Substitutions in an antibody against a PDZ domain-containing protein

The target was a PDZ domain-containing protein from Lophotrochozoa: MLKPAKQPPKSPSPTKNKREPRHWNERVHECILSAGPEGLFPMVIKGGAENGQFCYIGEIKQDQMNYHSGKLHHDEILLEIQGQKVSGFTLRDLLEWLKHVSKNSAPVMFKTIKAGE

The starting binder was an antibody Fv, made of heavy-chain and light-chain variable domains: VH: DVQLQESGPSLVKPSQTLSLTCSVTGDSITGEVWSWIRKFPGNRLEYMGYVFTETVTFYNPSLKSRISITRDTSKNQYYLDLNSVTTEDTATYYCANLQDAYWGQGTLVTVSA VL: DIVLTQSPATLSVTPGNSVSLSCRASQSVVKLLHWYQQKSHESPRLLIKYATQLESGIPSRFSGSGSGTDFTLSINSVETEDFGMYFCQQSFSSLQTFGGGTKLEIK

Computed backbone of the complex, before any changes:
């Protein structure tokens, strides 16, 4: 069944159209972190293609994150997880992918972009 | 207890499609990444791609126009289709779950007229 | 593509001696670098995962070190069953890549 597309897509439309620097990929944020001992990331992921949205980061318990480099922030749109492009994923697929790549507390690389930039 | 077994033709003619099956026993294929890797004469290994779900796949860009990797969870199998083969596709083909270090025994596929 | 360069291409050793094999990545893979052994007519066998973690069932004479771009597989007191090909492999990207291999052979 098709998901209703009632919400506007989260895109960096106005600020993205402001003649960004020549190397747009330099504005992508990279972060490497591991899941906690329970195999969970202390953050909420929202959106997904079944809701007509990109997957994005909601609430984060920053003091519980096991960062190796970089940092994730509320409202960042997920672009890649462990080399897999995740734009266009359903939330279900994203959570299943994330569960897989985080096994054994393996470091996981995230690429994100701030919403509206 | 997890075992992977490749099956399919050992000889394929140029321009045809190479089709291989990986049969997985001992665990369900759901929730895991399932890969195809090939070894050329001369011991060079090439990662071909993976399937995770019906909508989540990855293909080596050098093969993207020719490759498809799919799965059938009811048969607990996943598949490689490589179109328009040439003699340069002659290799030993492995199915694998790299995260858990499960490999099939490999199957030699020769592409020859 | 992340290129993994292994050296030496061939390493001749008398059993009982120790050896080190090098793998260098063209960009950082953090610790997402793994070592395999492959003997003639066999499937690759995982030895070391995540640069340093010994895989279950692998003899303790194998060890791995490194992070970022420079990685080493060490074999302390090589045994006759250790001869064969050794590959490094990175899983930092979905396009996973393998090194060209090091052949370990009897001197």

The site included a target helix carrying Asp93, Glu96, Trp97 and His100, followed by Lys103 in a loop. Beside it lay strands and loops bearing Ile32, Gln82, Gly83, Gln84, Pro107 and Met109. Numbering is sequential along each chain, rather than by an antibody scheme. Every structure and binding outcome here was computed, not measured. Each mutant was made from the baseline, meaning the best design up to that point.

The first mutant was heavy-chain Tyr50→Gln. The tyrosine, in CDR-H2, hydrogen-bonded to target Gln84 and rested against Trp97. The predicted result was a large loss of binding, and the antibody could not be placed reliably. Glutamine can form hydrogen bonds, but probably could not replace the ring's broad contact.

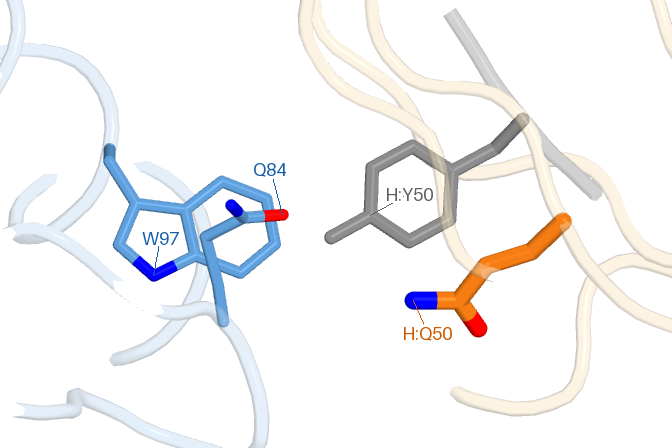
Heavy-chain Tyr50→Gln, with the old side chain in gray, the new one in orange, and target Gln84 and Trp97 in blue. In every panel, a dashed line is a polar contact in that particular model; a bond that most other predictions lack is treated as absent in the text.

Heavy-chain Tyr50→Asp replaced the same ring with a short acidic group. It yielded a binder expected to grip far less firmly than the baseline. No dependable pose emerged, though the missing aromatic surface was again a plausible cause.

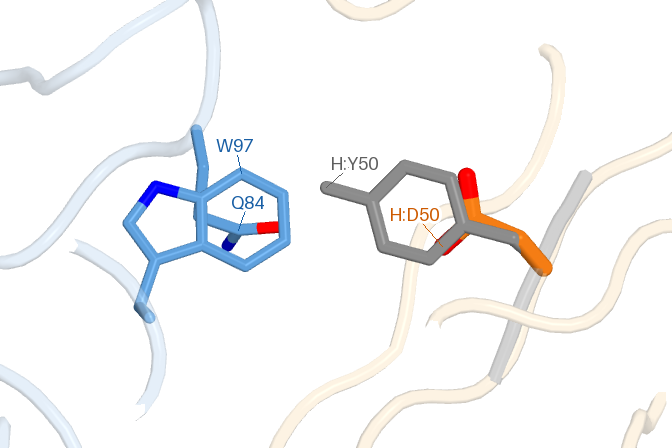
Heavy-chain Tyr50→Asp, laid onto the earlier design's pose, with target Gln84 and Trp97.

Next came heavy-chain Thr57→Ile/light-chain Tyr50→Asn, at residues that only grazed target Gln84 and Ala106, respectively. Relative to the baseline, predicted binding deteriorated. The new pose was uncertain, and such faint original contacts did not explain the loss.

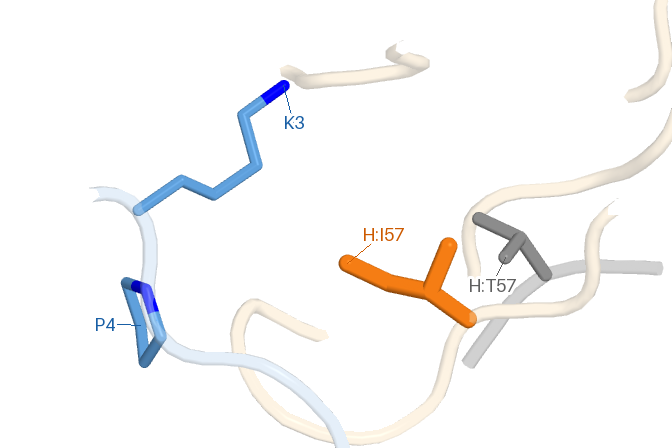
Heavy-chain Thr57→Ile, with target Lys3 and Pro4.

In heavy-chain Glu32→Ser/Phe52→Trp, the glutamate had formed a salt bridge with target Lys103, while the phenylalanine lay across Glu96, Trp97 and His100. When the pair was introduced, modelled binding was greatly weakened, leaving no trustworthy pose. The lost charge, the bulkier ring or both could have been responsible.

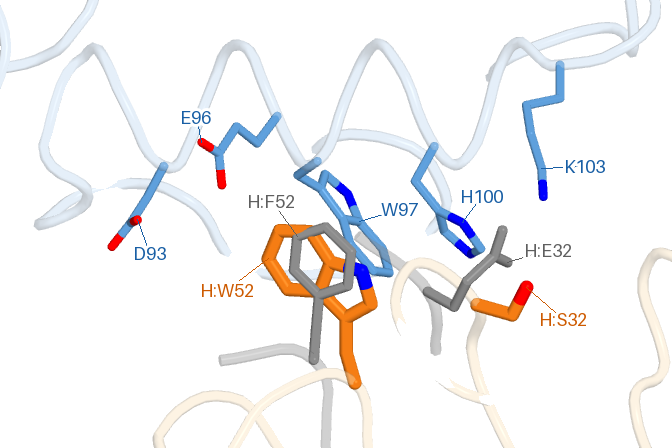
Heavy-chain Glu32→Ser/Phe52→Trp, with target Asp93, Glu96, Trp97, His100 and Lys103.

Heavy-chain Phe52→Leu changed that helix-facing ring alone. Per the model, it probably impaired recognition. Its contacts could not be assigned, but leucine may have covered the helix less well than a flat ring.

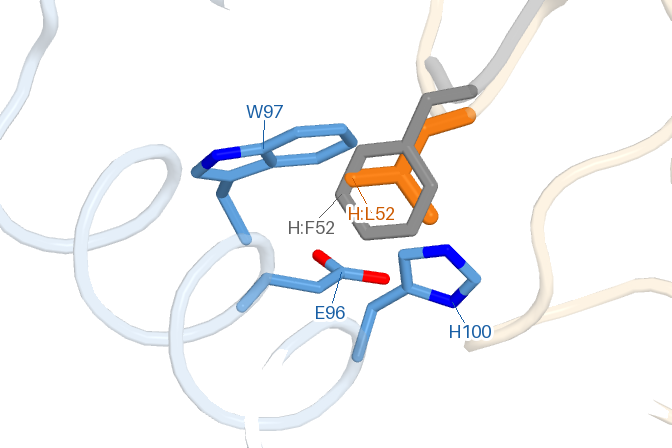
Heavy-chain Phe52→Leu, with target Glu96, Trp97 and His100.

Heavy-chain Tyr50→Ile/Phe52→Trp replaced both rings that touched target Trp97. The prediction was a large loss of binding, with no settled pose. Packing around that tryptophan was probably disrupted, though neither substitution could be singled out. The starting design remained the baseline.

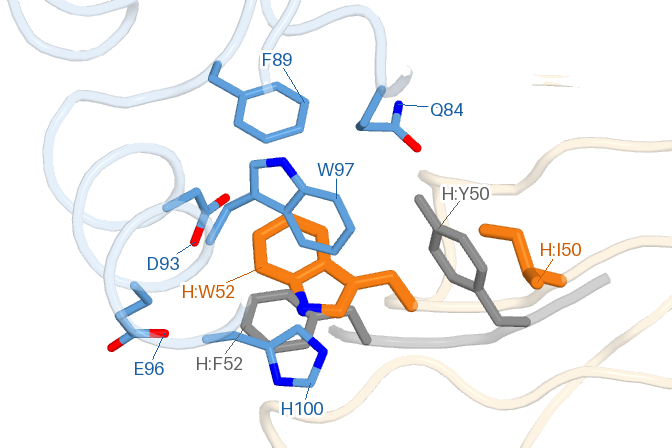
Heavy-chain Tyr50→Ile/Phe52→Trp, with target Gln84, Phe89, Asp93, Glu96, Trp97 and His100.

Heavy-chain Val33→Thr altered a CDR-H1 residue nestled against target Trp97 and His100. This mutant was predicted to grip more firmly and became the baseline. Threonine kept the contact with target His100 and added a hydrogen bond to it. Being nearly valine's shape, it likely gave the histidine a polar partner without needing more room.

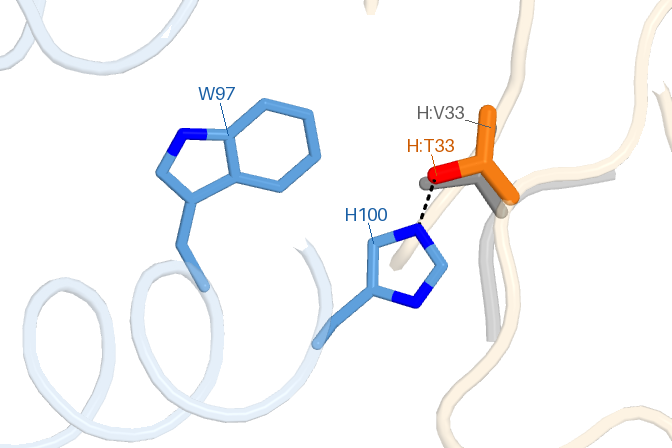
Heavy-chain Val33→Thr, with target Trp97 and His100.

Heavy-chain Phe52→Leu was then tried on this baseline, where the ring still spanned target Glu96, Trp97 and His100. Computed binding deteriorated sharply. Leucine reached Glu96 and Trp97 but not His100, and heavy-chain Gly31 lost its backbone hydrogen bond to that histidine. New contacts from heavy-chain Gln99 apparently did not compensate.

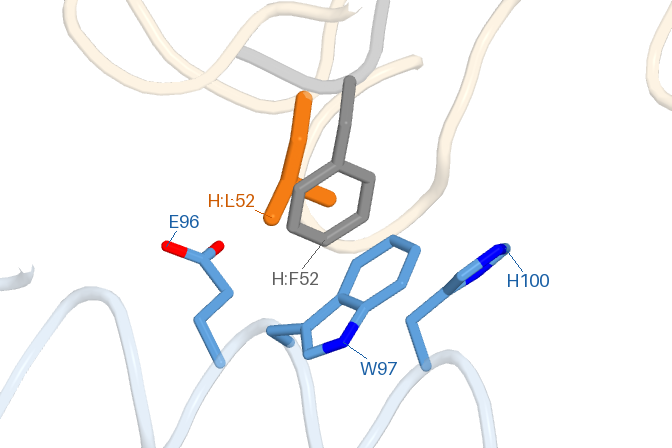
Heavy-chain Phe52→Leu, with target Glu96, Trp97 and His100.

In heavy-chain Gly31→Ser/light-chain Ser94→Arg, the glycine's backbone had hydrogen-bonded to target His100, and the serine to the backbone of target Gly83 and Gln84. With both introduced, predicted binding was much weaker and the pose unresolved. Either position may have lacked room for a larger residue.

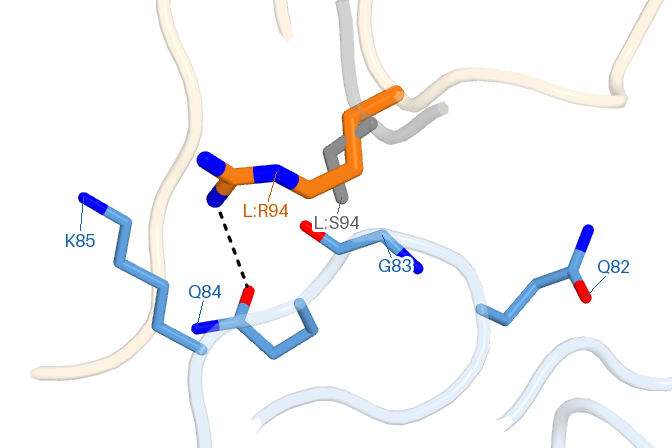
Light-chain Ser94→Arg, with target Gln82, Gly83, Gln84 and Lys85.

Heavy-chain Phe52→His exchanged the ring lying against the target helix for a smaller, polar one. According to the model, recognition probably suffered. Histidine touched target Trp97 and His100 and hydrogen-bonded to Glu96, suggesting that this bond was worth less than phenylalanine's nonpolar coverage.

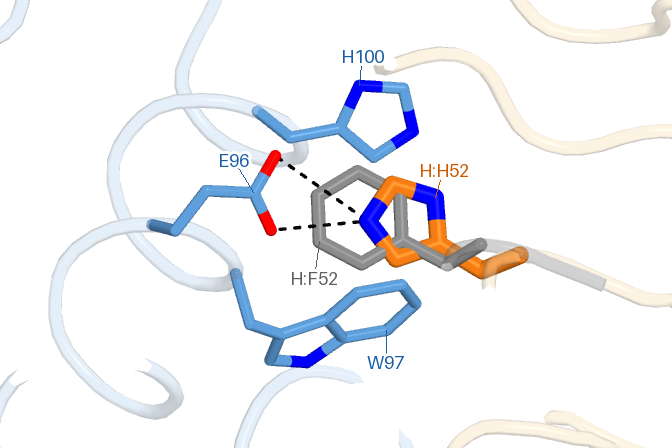
Heavy-chain Phe52→His, with target Glu96, Trp97 and His100.

Light-chain Leu32→Phe/Gln96→Arg changed a CDR-L1 leucine resting on target Pro107 and a CDR-L3 glutamine with no lasting target contact. The computed result was a gain, and both were carried forward. Phenylalanine spread over target Ile32, Gln82, Pro107 and Met109, while arginine found no stable target partner. Covering this largely nonpolar patch may have outweighed the loss of hydrogen bonds from heavy-chain Gln99 to target His100, though this mutant could not separate the substitutions.

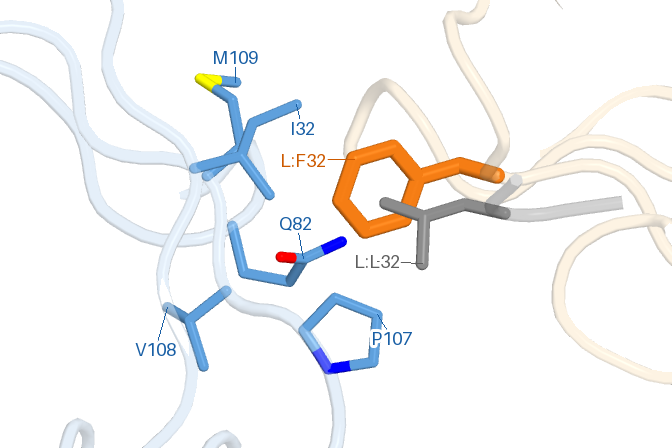
Light-chain Leu32→Phe, with target Ile32, Gln82, Pro107, Val108 and Met109.

Heavy-chain Thr55→Ser/light-chain Phe92→Trp involved a threonine hydrogen-bonded to target Asp93 and a ring against Met109. The binder was expected to hold about as firmly, so the baseline stayed. Serine preserved the hydrogen bond. Tryptophan additionally reached target Glu30 and Ile32, but light-chain Phe32 lost touch with target Met109, perhaps an even trade.

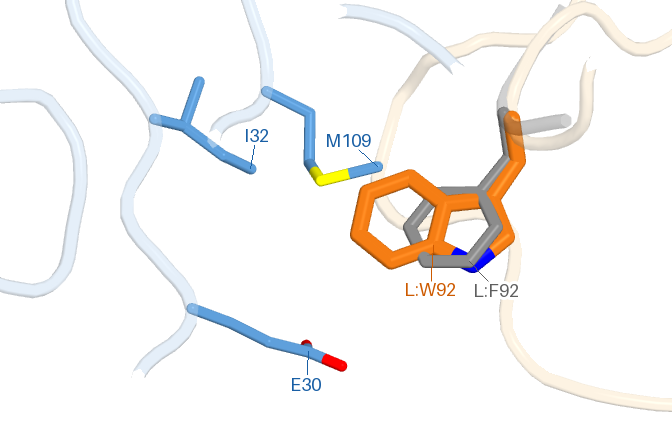
Light-chain Phe92→Trp, with target Glu30, Ile32 and Met109.

Light-chain Ser91→Gly/Ser94→Trp replaced serines that hydrogen-bonded to target Gln82 and to the backbone of Gly83 and Gln84, respectively. Predicted binding fell steeply. Glycine made no persistent contact, while tryptophan leaned on target Gly83 and Lys85 and bonded backbone to backbone with Gly83. The lost bonds to Gln82 and Gln84 were a possible cause.

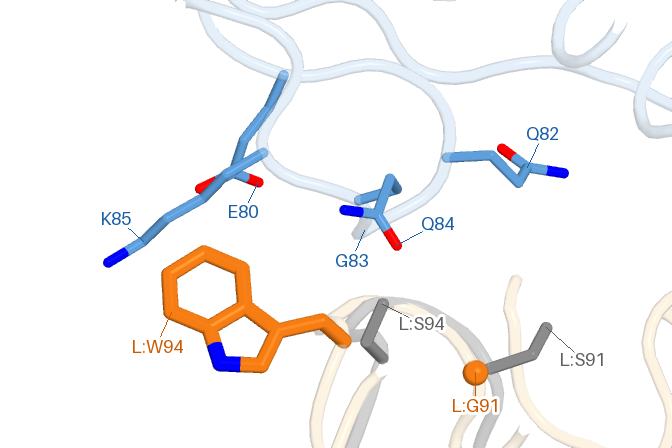
Light-chain Ser91→Gly/Ser94→Trp, with target Glu80, Gln82, Gly83, Gln84 and Lys85.

Heavy-chain Thr33→Leu changed a residue that now touched target Trp97 and hydrogen-bonded to His100. When it was introduced, modelled binding weakened. Leucine contacted both without hydrogen bonding, as valine had, supporting the idea that threonine's hydroxyl mattered.

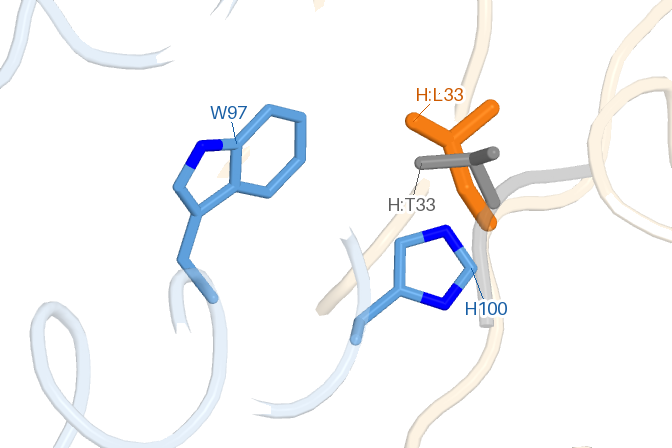
Heavy-chain Thr33→Leu, with target Trp97 and His100.

Heavy-chain Ile29→Leu altered a CDR-H1 residue with no consistent target contact. Per the model, recognition probably stayed intact, and the baseline was retained. Leucine also stayed off the target, which likely explained the tolerance, although light-chain Ser94 lost its bond to target Gln84.

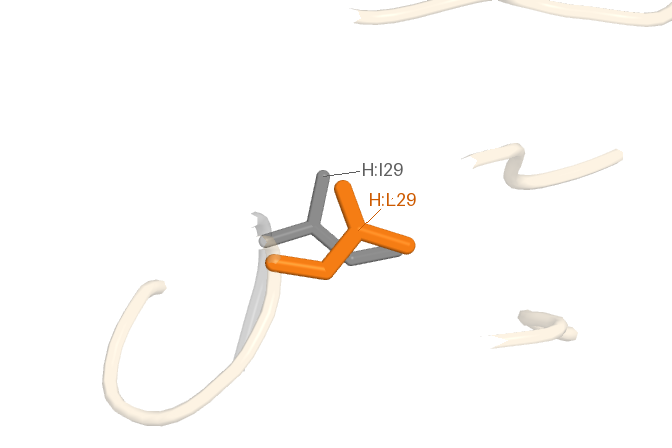
Heavy-chain Ile29→Leu, with no target residue close enough to draw.

Light-chain Phe92→Leu replaced the CDR-L3 ring lying against target Met109. The prediction was a gain, making this the baseline. Leucine touched the same methionine, so the contacts did not explain the difference. It may have fitted more comfortably alongside light-chain Phe32.

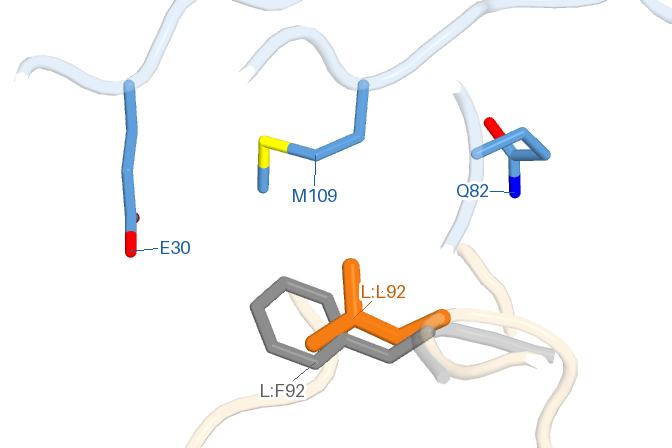
Light-chain Phe92→Leu, with target Glu30, Gln82 and Met109.

In heavy-chain Tyr50→Trp/Asp100→Asn, the tyrosine had engaged target Gln84 and Trp97, and the CDR-H3 aspartate had formed a salt bridge with target Lys103. The mutant was predicted to grip less firmly. Tryptophan touched the same neighbors without the hydrogen bond, and neutral asparagine lost the salt bridge. Either loss could have mattered.

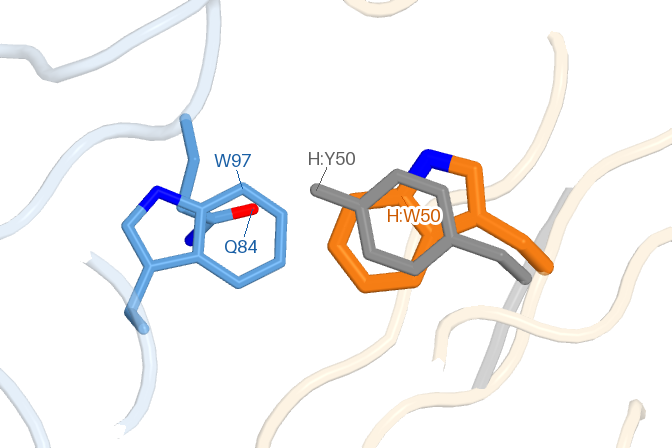
Heavy-chain Tyr50→Trp, with target Gln84 and Trp97.

Light-chain Phe32→Leu reverted the ring covering target Ile32, Gln82, Pro107 and Met109. Relative to the baseline, computed binding deteriorated. Leucine only brushed that patch, and light-chain Ser91 lost its bond to target Gln82. Because light-chain Arg96 remained, this supported a contribution from the phenylalanine itself.

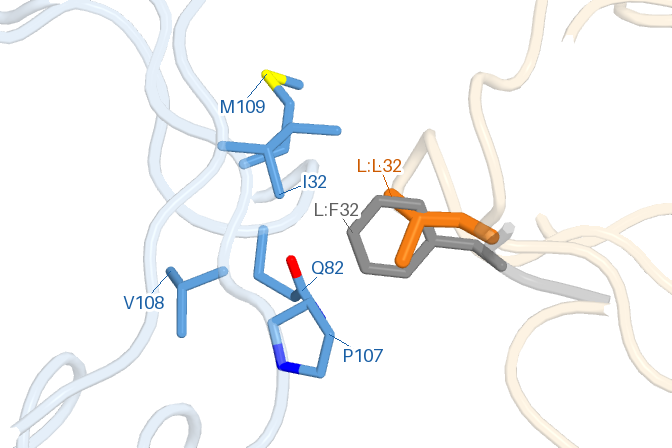
Light-chain Phe32→Leu, with target Ile32, Gln82, Pro107, Val108 and Met109.

The best design combined heavy-chain Val33→Thr with light-chain Leu32→Phe/Phe92→Leu/Gln96→Arg. It had a confidently modelled interface and was predicted to bind far better than the start: VH: DVQLQESGPSLVKPSQTLSLTCSVTGDSITGETWSWIRKFPGNRLEYMGYVFTETVTFYNPSLKSRISITRDTSKNQYYLDLNSVTTEDTATYYCANLQDAYWGQGTLVTVSA VL: DIVLTQSPATLSVTPGNSVSLSCRASQSVVKFLHWYQQKSHESPRLLIKYATQLESGIPSRFSGSGSGTDFTLSINSVETEDFGMYFCQQSLSSLRTFGGGTKLEIK

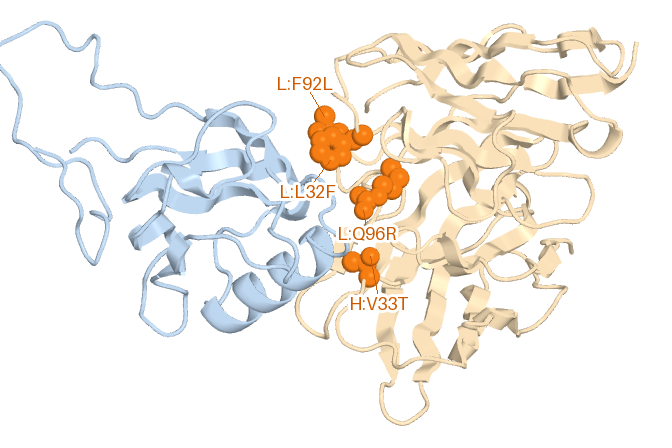
The final complex, with the target in pale blue, the binder in pale orange and the changed side chains as orange spheres.

Against the target helix, the predictions favored heavy-chain Tyr50 and Phe52 as aromatic partners for target Trp97, and a small hydroxyl-bearing residue, heavy-chain Thr33, beside target His100. They also favored keeping acidic heavy-chain Glu32 and Asp100 near target Lys103, along with heavy-chain Gly31 and light-chain Ser91 and Ser94, although these were changed only in pairs. Around target Pro107 and Met109, they preferred a broad ring at light-chain position 32 and leucine at light-chain position 92. They argued against shrinking the heavy-chain rings on the helix, or giving up established hydrogen bonds for bulk.